# Designing a minibinder for an ASCH domain-containing protein

How can a small protein cover a surface that is partly greasy and partly polar? On this target, an ASCH domain-containing protein, the site mixes alanines and leucines with asparagines, charged side chains and glycine-bearing loops. A binder has to bury the hydrocarbon while compensating any polar group that it cuts off from water.

The target sequence: MWPRIGGLRTLALGNPGEMRANLNALVLAGVKTATAGLLTDEYATENEELEHVGERLALVDDHDALLGVVEVTGVEVVRFADVPWEFARAEGEGDRSIEEWREGHRRYWTGVGFPVDDDSQVVCIRFRLVSAGDGGIATGDLGT

The starting binder, a helical protein of 68 residues: ETEREKRERRFEEYIRSMDPEELVGLFLFVRDLLKNNGSEHAEQLRILIKFARKELARRGLLDEVIKQ

In silico complex, binder last:
């Protein structure tokens, strides 16, 4: 199961290190408003249910420090071959076509040990960065 | 404080906390995004790279990075 911070599921983007730092920066800048996960390899095997609209997630760095909170605005499960270009644009990661998005994500998921084909089920999560109050959440614990 | 100002403060704090290698990587990543496909998010990306550049300069790392 994924970690919880203050009762919120964590959103840990991409691989730790430079990739995660880049993706987190895009979320904090308002450029990245979507993320994709594999239903089987990333949800079911972790015993995690789908997110739901209105759910809040804790955006974290490699040390589980809270960087911000996002609110889920959309949840769809589609075949890998059917992921729409509008979703890929919302991910904000610089893909110039849905074909580039597929190539990059196939490479990413293969690289972490999750083979992908056209029928693999992709959880497409849309979200927005929430205007959190300042102060006591800078260290990654929403519940303190 | 506006929503834009809150967002900018939050990612400025994030940038200041980054390891030097991550910060260099971020600068190069955003520079490439702006070169390849910038119109949809160009305003946000220009703000992001502005803060990353400023922090690299503060750390004395900017000259080395812009050679790349």

The structures and binding outcomes here are all a computer model's predictions, not measurements. Each round makes substitutions in the binder and is compared with the reference, the best design so far.

1. What happens with leucine in place of Tyr14 and tryptophan in place of Gln44? The pair is predicted to diminish binding sharply, and the starting design remains the reference. Tyr14, on the binder's first helix, hydrogen-bonds to the backbone of target Ala21 and lies against target Asn24, Ala25, Leu28 and Leu67. Leucine keeps only the Ala25 contact. On the third helix, tryptophan merely grazes the target, as glutamine does, so the lost tyrosine is the likelier cause.

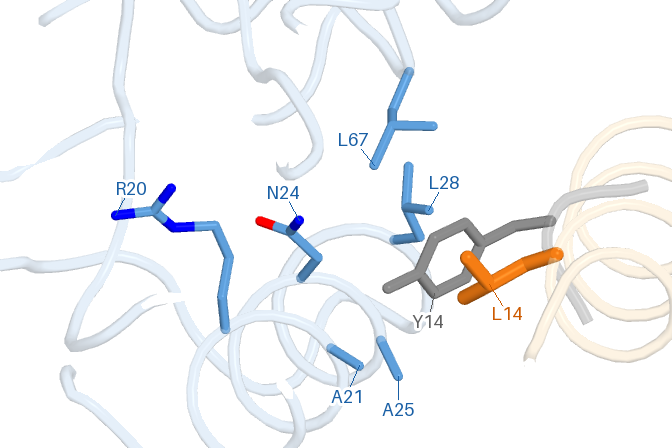
Leucine in place of Tyr14 near target Ala21, Ala25, Leu28 and Leu67, with the old side chain gray, the new one orange and target residues blue. The close-ups each come from a single predicted structure, whose polar contacts are dashed; the text follows the consensus of the predictions, so the two can differ.

2. How does the second helix take histidine in place of Glu22 and serine in place of Leu26? Predicted binding diminishes greatly. Histidine removes a negative charge near target Asp62 and adds target Gly17 and Glu18 to the existing Ala21 contact. Serine hydrogen-bonds to target Asn22 but gives up leucine's packing against that residue and target Ala25. That loss may outweigh the gains, which include binder Leu33 meeting target Leu26.

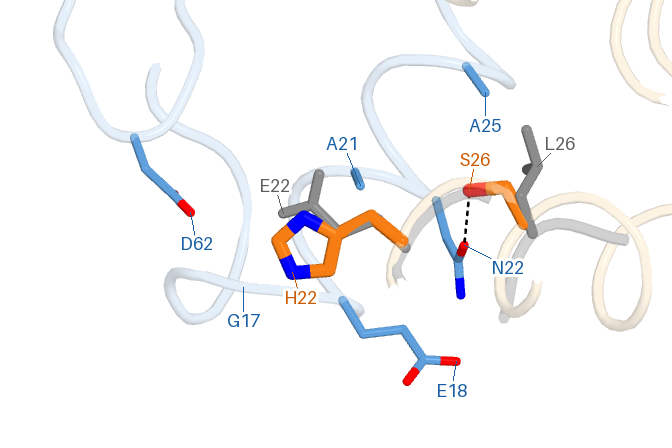
Histidine in place of Glu22 and serine in place of Leu26, beside target Glu18, Ala21, Asn22, Ala25 and Asp62.

3. What about methionine in place of Arg7 and tryptophan in place of Leu45? Binding is predicted to stay about level, so the reference stands. On the first helix, methionine loses arginine's contact with target Leu129. On the third, tryptophan keeps leucine's contact with target Val31 and reaches Gly94, while binder Asn36 and His41 pick up contacts nearby. Gains and losses may cancel, or neither may matter much.

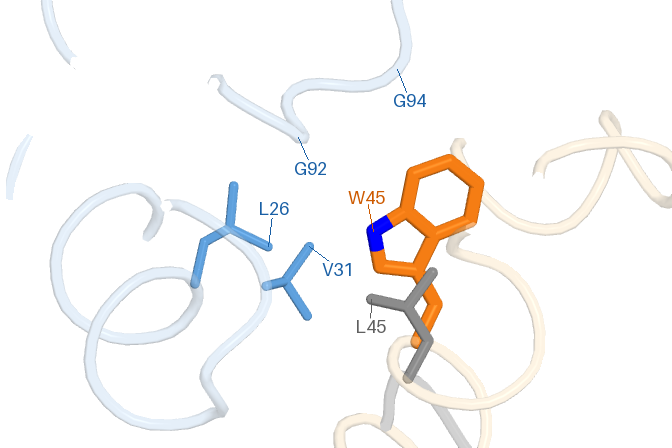
Tryptophan in place of Leu45, among target Leu26, Val31, Gly92 and Gly94.

4. What follows from aspartate in place of Glu22 and proline in place of Leu45? Together they are predicted to diminish binding severely. Both keep their predecessors' partners, target Ala21 and Val31 respectively. Despite some new contacts elsewhere, however, binder Glu40 loses its salt bridge to target Arg89, binder His41 leaves target Val31, and binder Leu48 leaves target Ala25. Proline cannot donate a backbone hydrogen bond and plausibly distorts the third helix and the preceding loop.

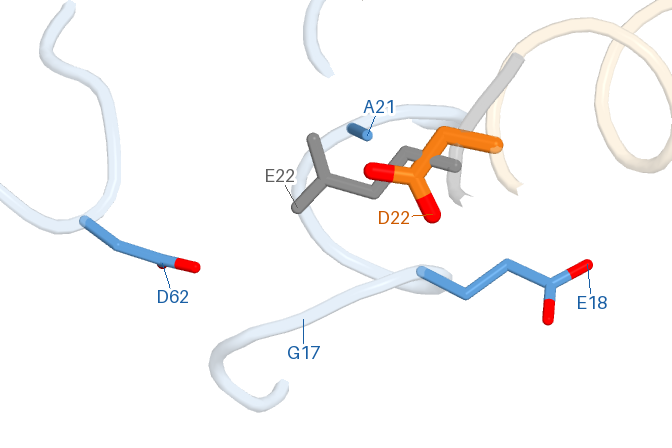
Aspartate in place of Glu22, with target Gly17, Glu18, Ala21 and Asp62.

5. How does the binder fare with histidine in place of Gly25 and tryptophan in place of Glu40? Its predicted binding is much diminished. In the reference, Gly25 on the second helix brushes target Glu18 and Asn22, and the binder's loop residue Glu40 pairs with target Arg89. The variant cannot be placed reliably, so its contacts are unknown. Crowding and the loss of a charge pair are both possible causes.

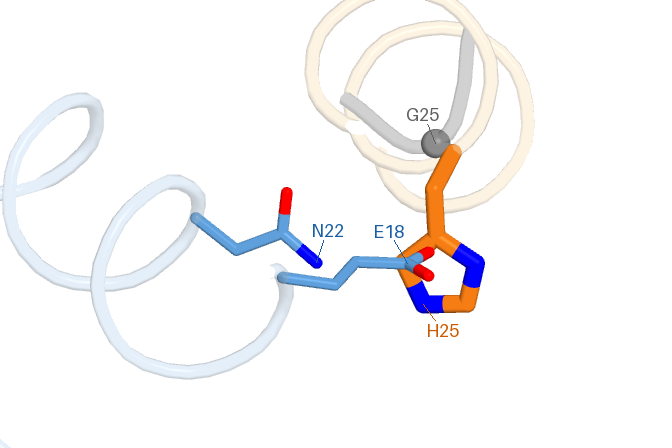
Histidine in place of Gly25, laid onto the earlier design's pose beside target Glu18 and Asn22.

6. What do asparagine in place of Glu22 and serine in place of Gly25 do? They are predicted to boost binding, and both enter the new reference. The asparagine still rests on target Ala21, removes the like charge near target Asp62 and hydrogen-bonds to the backbone of target Glu18. Serine turns glycine's faint contacts into packing against Glu18 and a hydrogen bond to target Asn22, which also bonds to the backbone of binder Leu26. Compact, neutral polar groups appear to suit this patch, though neither substitution can be credited alone.

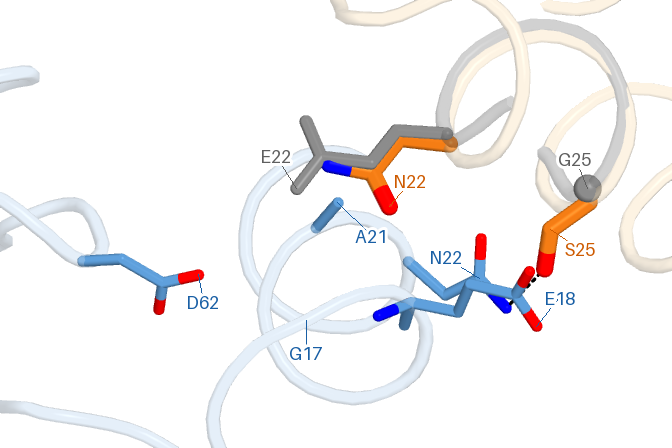
Asparagine in place of Glu22 and serine in place of Gly25, facing target Glu18, Ala21, Asn22 and Asp62.

7. Where do aspartate in place of Phe11 and tyrosine in place of Leu26 lead? They are predicted to diminish binding markedly. Phe11, on the first helix, covers target Leu28 and Ala29. Aspartate keeps Ala29 and bonds to its backbone, but abandons Leu28. Tyrosine retains leucine's packing on target Asn22 and Ala25 without the backbone hydrogen bond, and binder Leu48 loses Ala25. A charge beside nonpolar surface may be costly, as may the bulkier tyrosine.

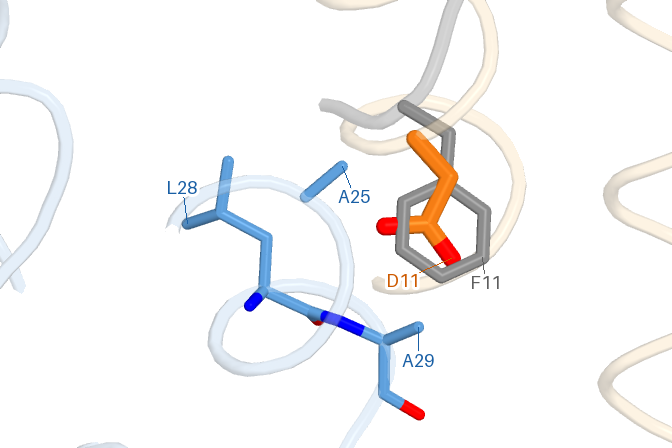
Aspartate in place of Phe11, next to target Ala25, Leu28 and Ala29.

8. What comes of serine in place of Leu33 and leucine in place of Asn37? Binding is predicted to diminish steeply. Leu33, on the second helix, skims target Leu26, Glu93 and Gly94, while Asn37 in the binder's following loop sits against Gly94. Neither replacement holds a lasting contact. A few contacts appear elsewhere, but they seemingly cannot make up for releasing this part of the target's loop.

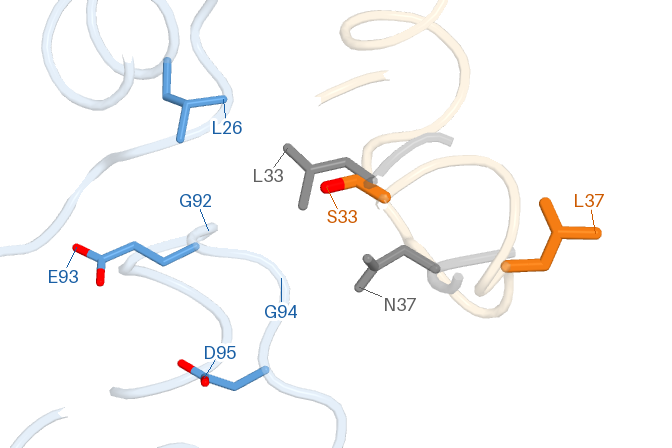
Serine in place of Leu33 and leucine in place of Asn37, near target Leu26, Glu93 and Gly94.

9. And glutamate in place of Ser25, with phenylalanine in place of Leu48? This combination is predicted to diminish binding greatly. Binder Ser25 touches target Glu18 and bonds to target Asn22, while Leu48 on the third helix meets target Ala25. No trustworthy arrangement emerges for the variant. Glutamate could repel Glu18, and either larger side chain could crowd the target's helix.

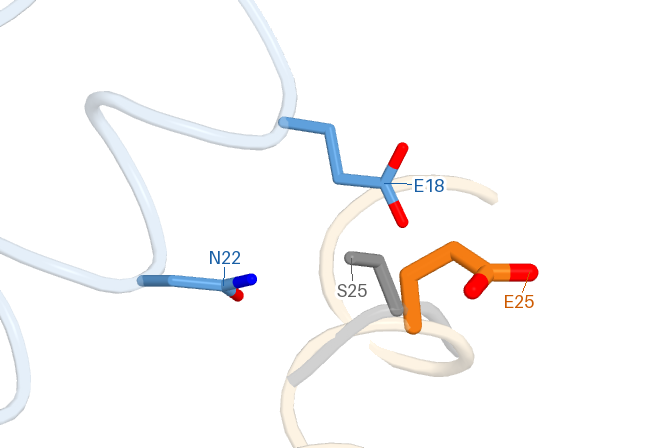
Glutamate in place of Ser25, with target Glu18 and Asn22.

10. How does the first helix respond to asparagine in place of Arg10 and tryptophan in place of Tyr14? Predicted binding is essentially unchanged, and neither is kept. Asparagine preserves arginine's hydrogen bond to the backbone of target Ala132 and adds contact with target Asp134. Tryptophan loses the bond to target Ala21, but still covers target Ala25, Leu28 and Leu67 and adds Asn24. Set beside round 1, this suggests that broad aromatic coverage matters more than the hydroxyl.

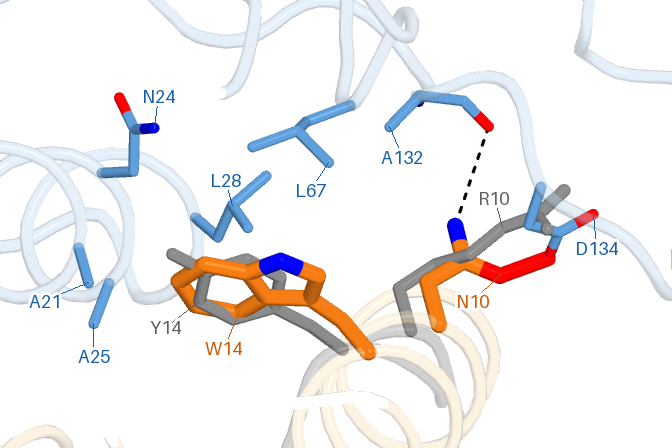
Asparagine in place of Arg10 and tryptophan in place of Tyr14, by target Ala25, Leu28, Leu67, Ala132 and Asp134.

11. What is the effect of alanine in place of Met18 and arginine in place of Glu21? Binding is predicted to hold steady, leaving the reference as it is. Met18, in a binder loop, has only a glancing contact with target Ala21, which alanine loses. On the second helix, arginine stays as marginal to target Glu18 as glutamate does. The opposite charges form no salt bridge, which may explain why the reversal brings no evident benefit.

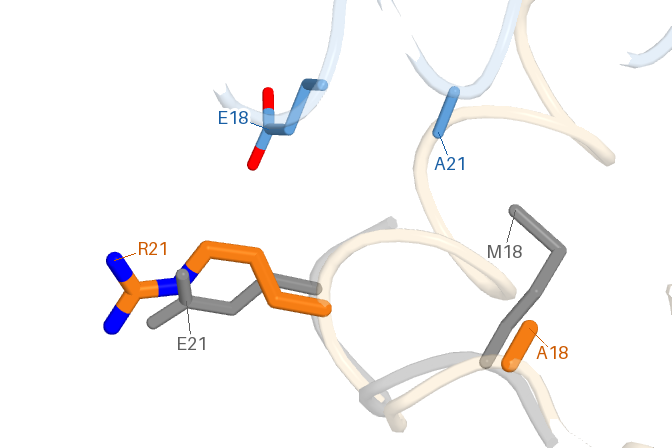
Alanine in place of Met18 and arginine in place of Glu21, near target Glu18 and Ala21.

12. What if the binder carries lysine in place of Tyr14 and methionine in place of Leu33? Predicted binding diminishes by a wide margin. Lysine reaches target Leu28 and Leu67 but loses Ala25 and the hydrogen bond to Ala21. Methionine sits more firmly on target Leu26 than leucine does, while binder Arg7 slips off target Ala29. The missing aromatic ring again seems the likeliest explanation.

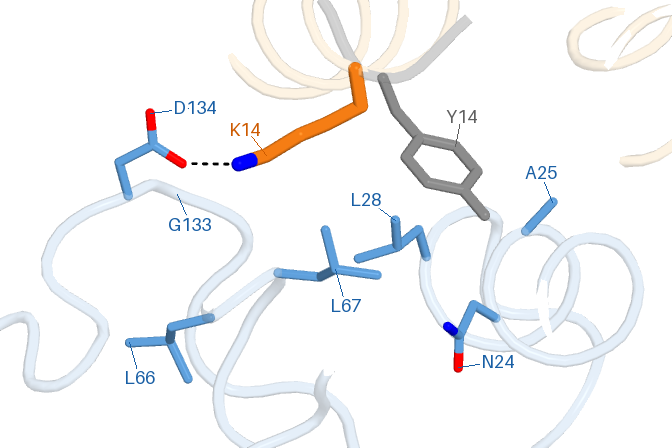
Lysine in place of Tyr14, with target Asn24, Ala25, Leu28 and Leu67.

13. How do aspartate in place of Met18 and arginine in place of Leu48 perform? They are predicted to diminish binding heavily. The variant's position on the target is uncertain, so only the old contacts offer clues. Binder Met18 is peripheral, whereas Leu48 lies against target Ala25. A long, charged arginine would probably suit that small nonpolar partner poorly, although the aspartate may also contribute.

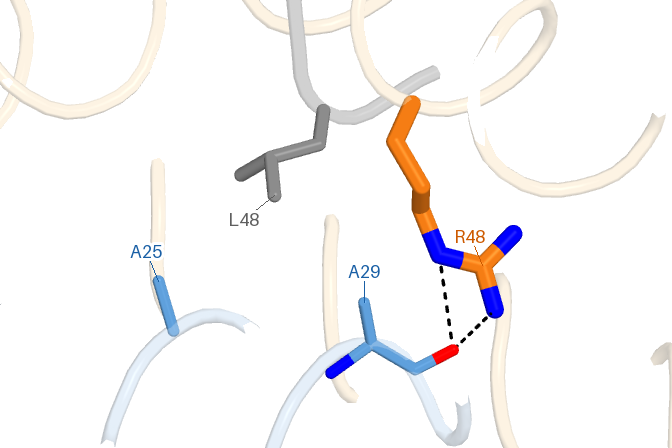
Arginine in place of Leu48, beside target Ala25 and Ala29.

14. What results from tyrosine in place of Leu26 and leucine in place of Phe29? The pair is predicted to diminish binding drastically. In the reference, these second-helix residues both press on target Asn22, with the leucine also covering target Ala25 and the phenylalanine target Leu26. The variant has no dependable modelled pose. Shifting the aromatic bulk by a helical turn may spoil the fit, and the same tyrosine also features in the setback of round 7.

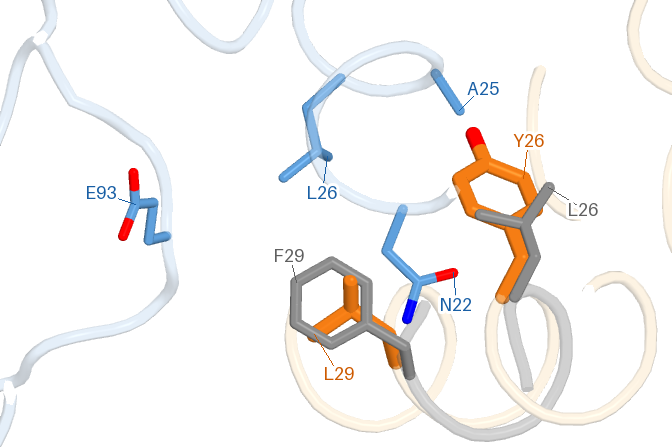
Tyrosine in place of Leu26 and leucine in place of Phe29, with target Asn22, Ala25, Leu26 and Glu93.

15. What about arginine in place of Leu33 and glutamate in place of Asn36, late in the second helix? These are predicted to diminish binding. Arginine trades leucine's light contacts for packing on target Gly94 and a hydrogen bond to the backbone of target Gly92. Glutamate loses asparagine's faint touch on target Arg96 and forms no salt bridge. The contacts do not readily explain the decline.

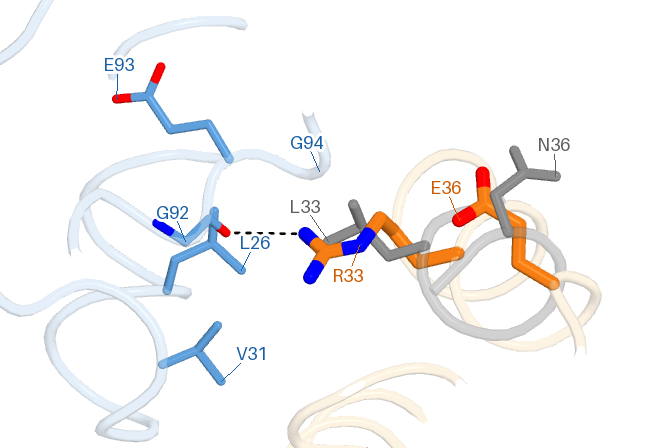
Arginine in place of Leu33 and glutamate in place of Asn36, near target Leu26, Gly92, Glu93 and Gly94.

16. How does tyrosine in place of Asn22 combine with leucine in place of Phe29? Predicted binding is strongly diminished. Tyrosine spreads over target Gly17, Glu18 and Ala21 but loses asparagine's hydrogen bond to the Glu18 backbone, although binder Ser25 gains a bond to Glu18. Leucine keeps target Asn22 but falls short of target Leu26. Either loss could be responsible, and the leucine is shared with round 14.

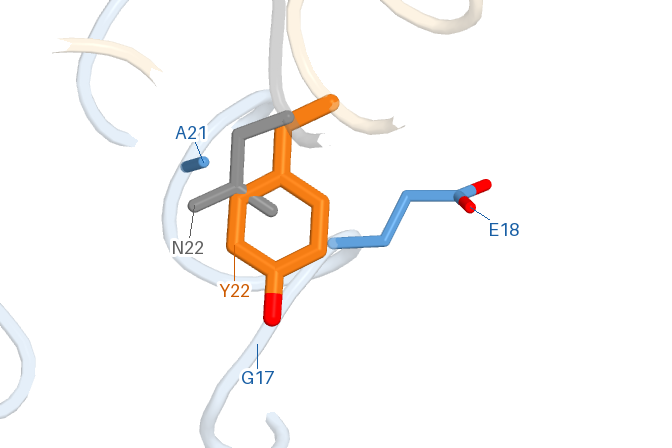
Tyrosine in place of binder Asn22, beside target Gly17, Glu18 and Ala21.

17. What happens with histidine in place of Phe29 and aspartate in place of Glu40? Binding is predicted to diminish. Aspartate preserves the loop's salt bridge to target Arg89. Histidine stays against target Asn22 but, like leucine before it, misses target Leu26. This points to the smaller, more polar ring as the probable cost.

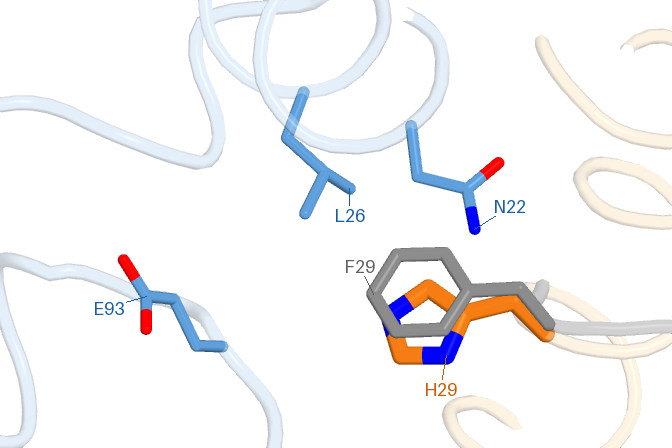
Histidine in place of Phe29, with target Asn22, Leu26 and Glu93.

18. Where do histidine in place of Phe27 and isoleucine in place of Leu48 leave the design? They are predicted to boost binding, and the variant becomes the reference. Position 27, on the second helix, has no consistent target contact with either side chain. Isoleucine rests on target Ala29 where leucine meets Ala25, and binder Phe11 makes the opposite switch. Binder Asn22 and Gln44 also gain packing on target Glu18 and Val31 respectively. The branched side chain may let the helices settle more snugly, but an indirect effect of histidine cannot be excluded.

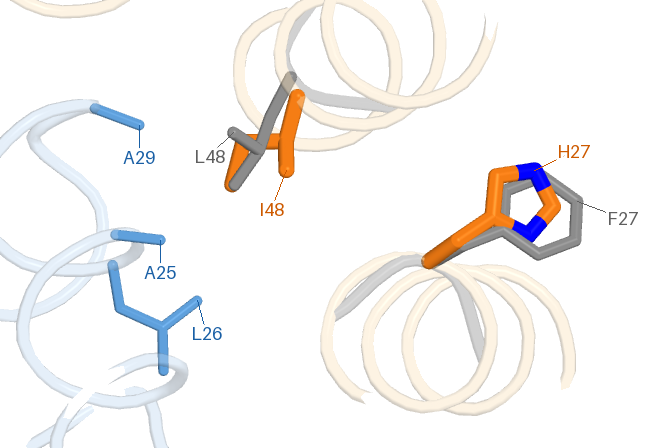
Histidine in place of Phe27 and isoleucine in place of Leu48, shown with target Ala25, Leu26 and Ala29.

19. What do arginine in place of Phe29 and glutamine in place of Leu45 bring? They are predicted to diminish binding sharply, so the reference stays. The phenylalanine normally covers target Asn22 and Leu26, and the leucine target Val31. The variant cannot be positioned with confidence, but putting polar groups at two hydrophobic contacts is a plausible cause.

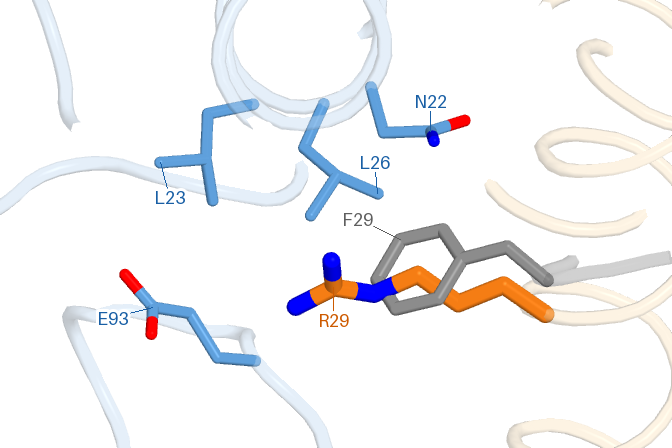
Arginine in place of Phe29, near target Asn22, Leu23, Leu26 and Glu93.

The best design overall comes from round 18 and is predicted to bind far better than the start, with a confidently modelled interface. It carries asparagine in place of Glu22, serine in place of Gly25, histidine in place of Phe27 and isoleucine in place of Leu48.

Its sequence: ETEREKRERRFEEYIRSMDPENLVSLHLFVRDLLKNNGSEHAEQLRIIIKFARKELARRGLLDEVIKQ

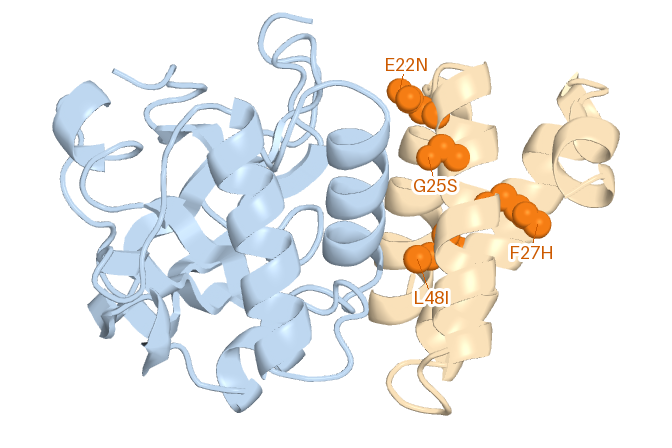
The whole final complex, with the target pale blue, the binder pale orange and the side chains that differ from the start as orange spheres.

What, then, does this target want from a binder? The predictions favor hydrophobic cover for target Ala25, Leu26, Leu28 and Ala29. On the binder, that means a large aromatic at position 14, phenylalanines at 11 and 29, leucine at 26 and an aliphatic residue such as isoleucine at 48. Beside this core, they favor small, neutral hydrogen-bonding side chains at binder positions 22 and 25, facing target Glu18 and Asn22. The favored design also keeps binder Asn37 on target Gly94, an acid at 40 opposite target Arg89, and a nonpolar residue at 45 against target Val31.

Because the substitutions come in pairs, each single-position lesson is an inference. With that caution, the predictions argue against losing the aromatic at binder position 14, replacing the phenylalanine at 29, adding charge at 11 or 48, adding bulk at 22 or 25, and putting proline in the third helix. Extra contacts at the rim seldom appear to repay lost packing at the center.